Substitutions in a minibinder against a TGS domain-containing protein

The target is a TGS domain-containing protein from unclassified Chloroflexota.

Target sequence: MFEMIISVQLHTILQRQTPEGLVRAMEVSLSDGCTIADLIAHLGIKLSPDALLIAVNGRVADVHQPLSNGDHINLMPAISGG

Starting binder: SDREELLAYISTPKFREEHKRDLDIFIKIAERAINEGEADGDERKTRKYRRILRAFKKLLKLAKAVEAA

The predicted pose of the binder on its target:
Amino acid sequence: MFEMIISVQLHTILQRQTPEGLVRAMEVSLSDGCTIADLIAHLGIKLSPDALLIAVNGRVADVHQPLSNGDHINLMPAISGG
Amino acid sequence: SDREELLAYISTPKFREEHKRDLDIFIKIAERAINEGEADGDERKTRKYRRILRAFKKLLKLAKAVEAA
Repeated sequence: MFEMIISVQLHTILQRQTPEGLVRAMEVSLSDGCTIADLIAHLGIKLSPDALLIAVNGRVADVHQPLSNGDHINLMPAISGG
Repeated sequence: SDREELLAYISTPKFREEHKRDLDIFIKIAERAINEGEADGDERKTRKYRRILRAFKKLLKLAKAVEAA
């Protein structure tokens, strides 16, 4: 089984509360071939993909985009009015 | 709603402590998305991210005003 290591930065309400404080950044291990949708599910994020701003390596992306080992992901709730 | 949750977050001490890092990142991402939308002729993407960019710049301006006080 081949795994990818993905660096994820979580913003605003997506940040994880722990006894040690807010977790804003993490490394995630996913199977080769996983997409951004798979990452979102792995993280347990309940927001619709339309309600998220997703950036891969500094560029906006959609949930169907496949991940590559070493990708840097930023996730934030979208604040667009429609 | 997602909007209501985000607005509540920006009113917290946590946001004020981290506003610079979060907003700088998303301003850069939104600016890049606008440039790409303009280059591709994608008016929906360009309009979407211009709205998002304006919202983030307003938050950054507010956060800077609080910091300076």

All structures and binding outcomes here come from computation, and none has been measured.

The first step makes E5K, E36D and Y49L in the binder. E5 grazes target I13, E36 forms a salt bridge with target R59, and Y49 rests on target L53 and V60. Bottom line on the trio: poorer predicted binding, so the starting design remains the incumbent. The variant cannot be placed reliably on the target, and the cause could be any of the three.

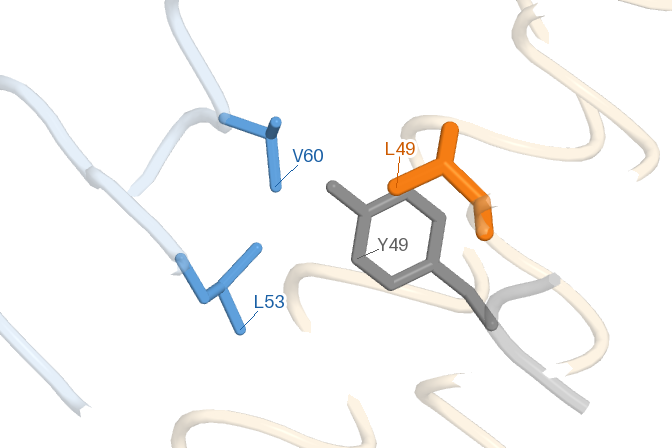
Y49L beside target L53 and V60, with the old side chain gray, the new one orange and target residues blue. Dashes in these pictures mark polar contacts in a single prediction; only those that persist from model to model count as bonds in the text.

Next come F26Y, R32S and F56V. In helix 2, F26 lies against target H11, L53, N74 and M76, and R32 against target R59; in helix 3, F56 touches target M76. All told, the variant is predicted to bind more weakly. Its pose is uncertain, though altering both phenylalanines may disturb the packing around target M76.

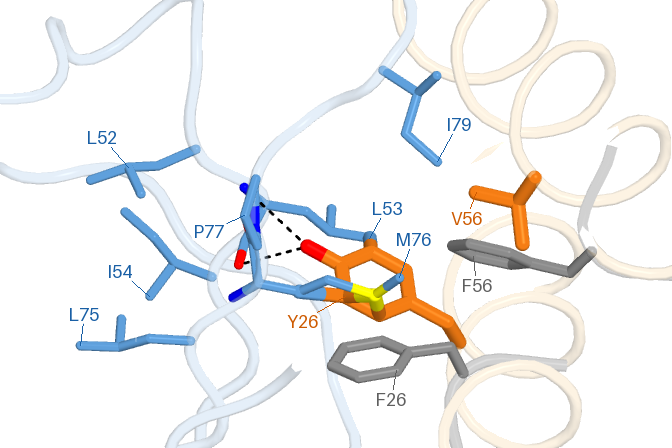
F26Y and F56V near target L53, M76 and I79.

Y49R changes only the helix 3 tyrosine covering target L53 and V60. This variant is thought to leave the binder less able to bind. No dependable pose emerges, but a charged group probably suits this hydrophobic patch less than a broad ring does.

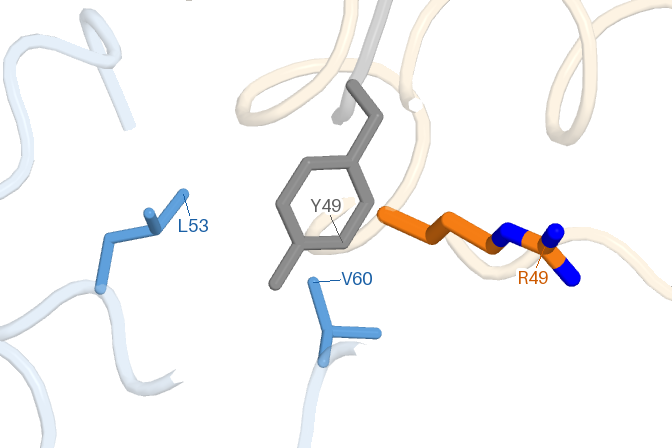
Y49R overlaid on the earlier design's pose, with target L53 and V60.

F26H, R32E and F56W alter the phenylalanines touching target M76 and the arginine beside target R59. One would expect this variant to bind more weakly than the incumbent. Its placement is unclear, and the substitutions' effects cannot be separated here.

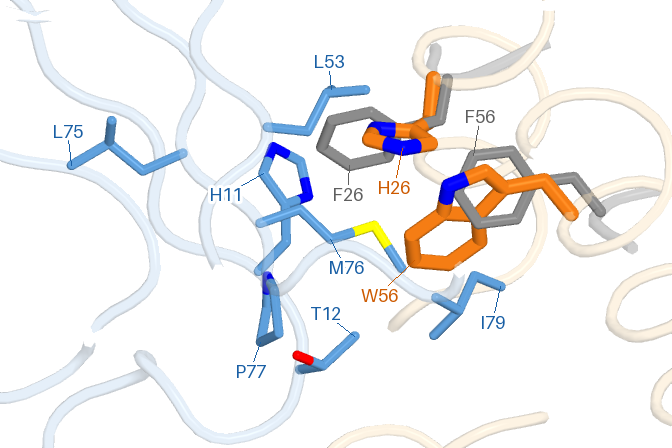
F26H and F56W overlaid on the earlier design's pose, near target H11, L53 and M76.

A33D replaces a helix 2 alanine that sits against target V60. In this model, it appears to leave the binder worse at binding. The geometry is unresolved, but pressing a carboxylate against valine would likely cost it water without supplying a polar partner.

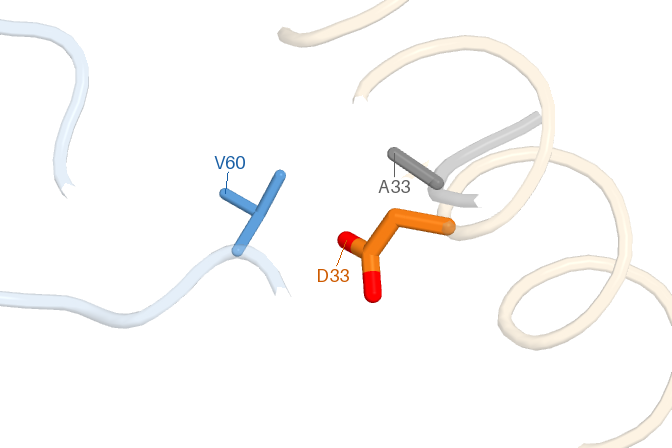
A33D beside target V60.

F56W, now alone, enlarges the ring touching target M76. The substitution leaves predicted affinity about the same and is not kept. W56 retains target M76 and reaches target I79, which binder L59 also now touches. There seems to be room for a larger ring, with no evident benefit.

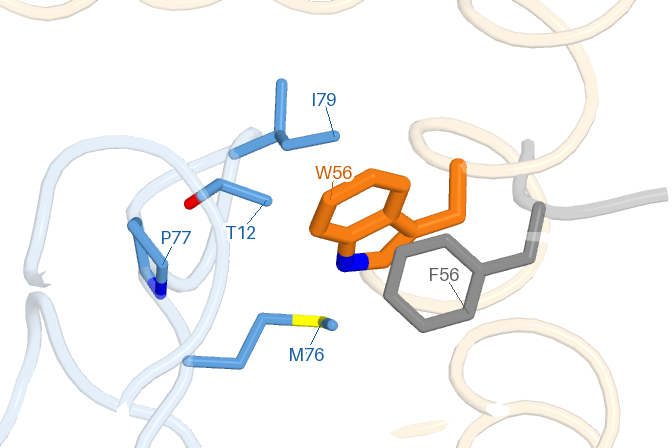
F56W with target M76, P77 and I79.

K45E reverses the charge of a residue that only brushes target V60. Bottom line on K45E: poorer predicted binding. There is no trustworthy pose, and so faint a contact does not explain the loss.

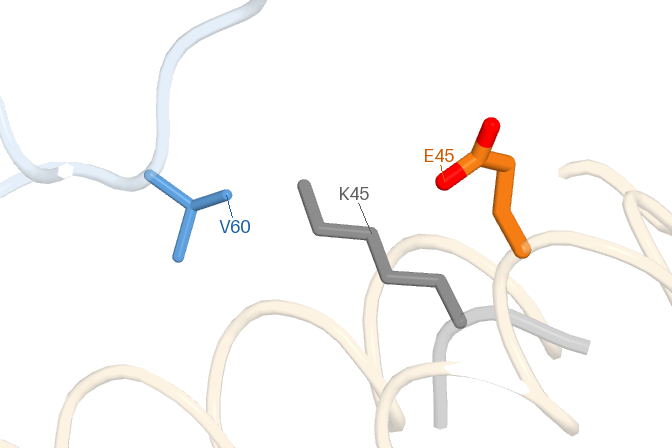
K45E near target V60.

R32E, also alone now, replaces the positive side chain lying against positive target R59. All told, the variant is predicted to bind more strongly, and it becomes the incumbent. E32 makes no lasting target contact, so the gain probably reflects relief of repulsion. Elsewhere, binder R44 forms a salt bridge with target D50, while binder K48 touches D50 and hydrogen-bonds to the target P49 backbone. Since neither R32E nor F56W hurts alone, F26H is the likeliest cause of their earlier joint loss.

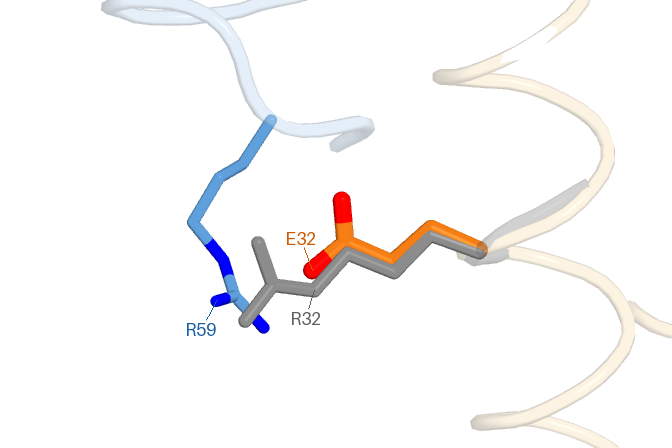
R32E and target R59, with the old binder overlaid on the new pose.

On this background come E18Y, I29R and R44K. E18 and R44 form salt bridges with target R24 and D50 respectively, and I29 touches target L53. The variant is thought to leave the binder less able to bind. Its pose is doubtful; a charge beside target L53 is one plausible cost among several.

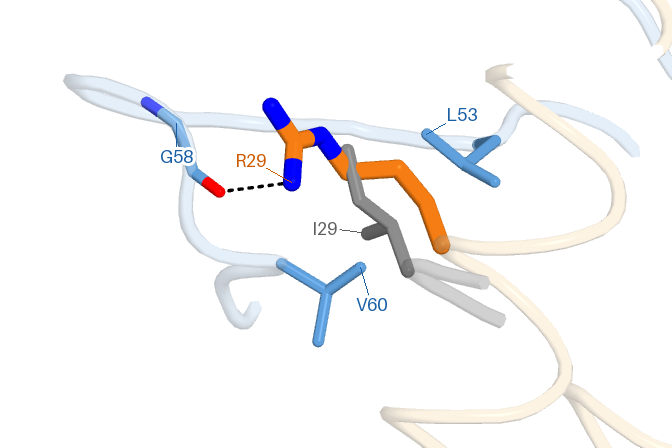
I29R near target L53, G58 and V60.

R3I replaces a helix 1 arginine that touches target G81 and hydrogen-bonds to its backbone. One would expect this variant to bind more weakly than the incumbent. It has no well-defined placement, but an isoleucine side chain cannot make that bond, which may account for the loss.

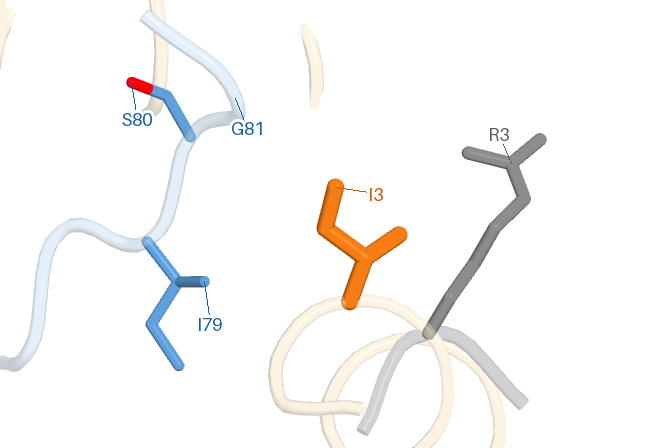
R3I beside target I79, S80 and G81.

The next step combines K14S, E18D and R51S. K14 sits near the like charge of target R24, E18 pairs with that arginine, and R51 hydrogen-bonds to the target D50 backbone. In this model, the set appears to leave the binder far worse at binding. No reliable pose results, though the shorter side chains may fall short of their polar partners.

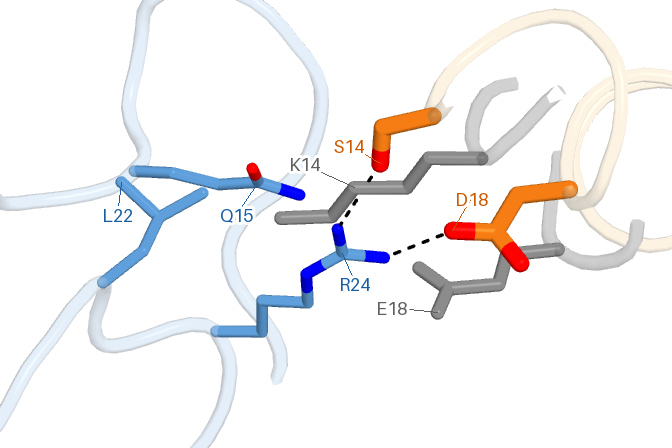
K14S and E18D near target Q15, L22 and R24.

K14R, F26L and E36Q change the lysine near target R24, the ring against target H11, L53, N74 and M76, and the glutamate paired with target R59. The combination severely compromises predicted affinity. The arrangement is uncertain, and losing the ring is a plausible but unisolated cause.

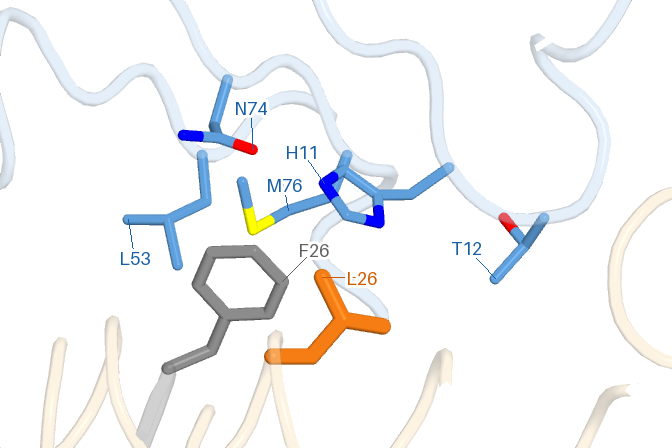
F26L among target H11, L53, N74 and M76.

Y9F, E18Q and K48R follow. Y9 touches target T12 and hydrogen-bonds to target Q15, and E18 pairs with target R24. K48 lies against target D50 and hydrogen-bonds to the backbone of target P49 and L52. Bottom line on these three: improved predicted binding, and a new incumbent. F9 keeps target T12 without the Q15 bond, Q18 hydrogen-bonds to target R24, and R48 keeps the backbone bonds while forming a salt bridge with target D50. Binder R44 loses its own bridge to D50, binder Y49 leaves target L53, and binder D2 gains target L47. Arginine's ability to engage backbone and carboxylate together may help, although the credit cannot be divided.

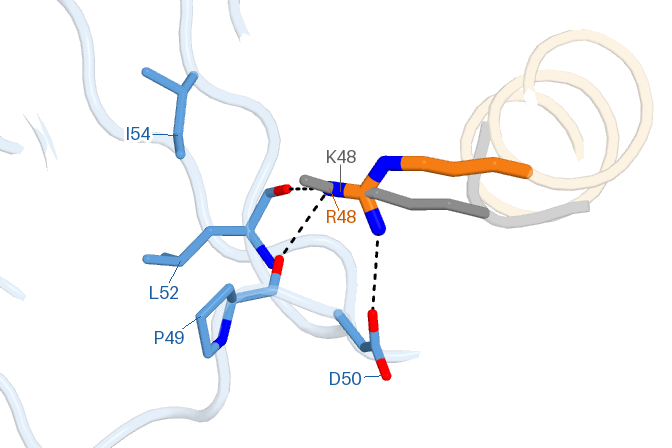
K48R with target P49, D50 and L52.

F26R alone puts a charge in place of the ring against target H11, L53, N74 and M76. All told, the variant is predicted to bind far more weakly. It finds no convincing pose, probably because a flexible, charged chain fits this largely nonpolar site poorly.

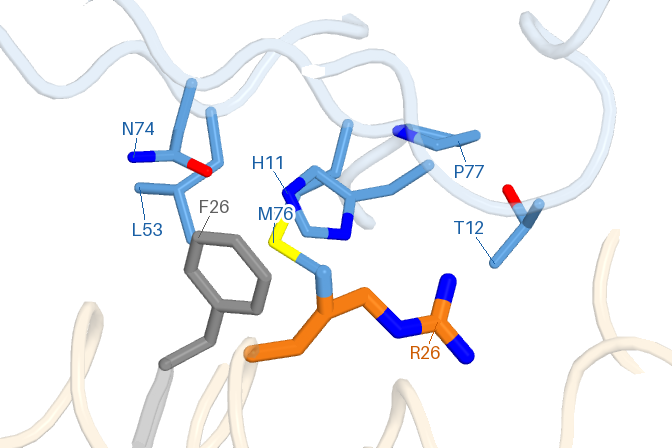
F26R among target H11, L53, N74 and M76.

D2L, F9S and E36W are tried together. D2 touches target I13, L47 and I79, F9 rests on target T12, and E36 pairs with target R59. The variant is thought to leave the binder much less able to bind. Its placement is unreliable, and lost packing or the lost salt bridge could each contribute.

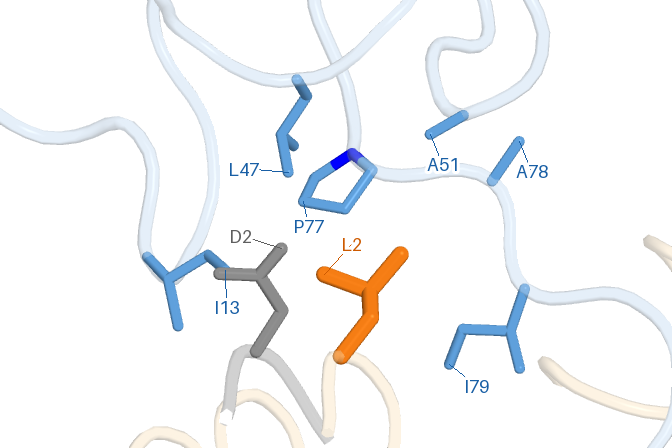
D2L near target I13, L47 and I79.

F26A cuts the side chain facing target H11, L53, N74 and M76 down to a methyl group. One would expect this variant to bind far more weakly than the incumbent. No pose can be trusted, but alanine adds no charge, so losing the ring seems sufficient. That fits the losses in variants with tyrosine, histidine, leucine or arginine here, suggesting a site matched to phenylalanine's shape and nonpolar character.

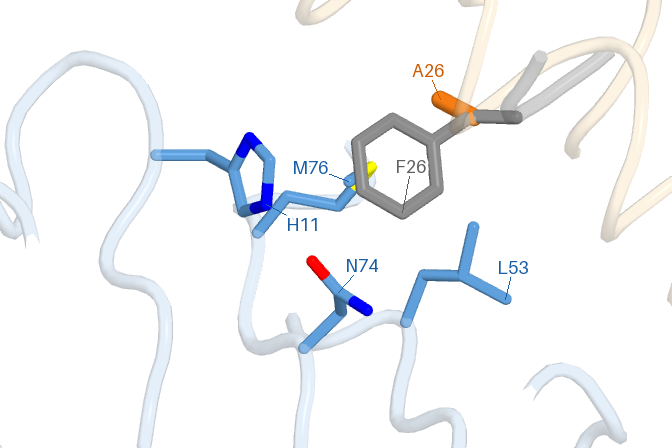
F26A with target H11, L53, N74 and M76.

E5Q, I29Y and L59D span all three helices. E5 grazes target I13, I29 touches target L53, and L59 has only slight contact with target M76. In this model, the set appears to leave the binder far better at binding, and it becomes the incumbent. Q5 settles against target I13, and Y29 spreads over target L53, A55, G58 and V60. D59 lies against target I79 and S80, hydrogen-bonding to their backbone and to the S80 side chain.

Binder F15 also gains target L22, and binder H19 and D22 hydrogen-bond to target T12 and H11 respectively. Binder D2 loses target L47, I52 loses target A78, and E36 loses its bridge to target R59. Wider coverage of the strand surface and a carboxylate suited to the loop's hydrogen-bond donors plausibly outweigh those losses, but no substitution is isolated.

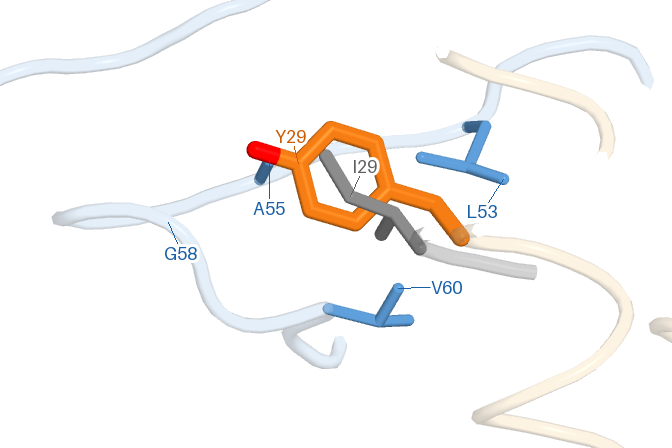
I29Y over target L53, A55, G58 and V60.

This design is the best overall, with a confidently modelled interface and far better predicted binding than the start. It carries E5Q, Y9F, E18Q, I29Y, R32E, K48R and L59D.

Final binder: SDREQLLAFISTPKFREQHKRDLDIFIKYAEEAINEGEADGDERKTRRYRRILRAFKKDLKLAKAVEAA

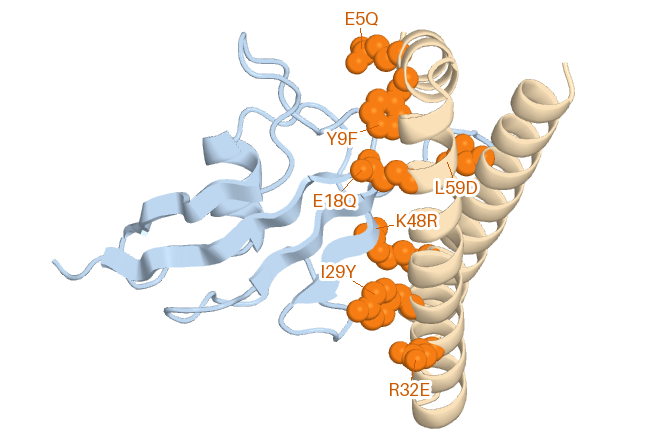
The final complex, with the target pale blue, the binder pale orange and side chains that differ from the start as orange spheres.

The predictions favor a binder that covers the target's strand surface around L53, M76 and nearby V60 with aromatic rings. Phenylalanine at binder position 26 has the strongest support, joined by tyrosines at 29 and 49, a small nonpolar residue at 33, and phenylalanine or tryptophan at 56.

Around that core, the favored design has polar partners for the target's loops: binder R48 for target D50 and the neighboring backbone, binder D59 for target I79 and S80, and binder Q18 for target Q15 and R24. These arrived in combinations, so their individual value is less certain. The predictions argue against removing the ring at binder 26, placing charges against target L53 or V60, and facing target R59 with arginine at binder 32. They also favor keeping binder R3 and K45, although neither is among the final interface contacts.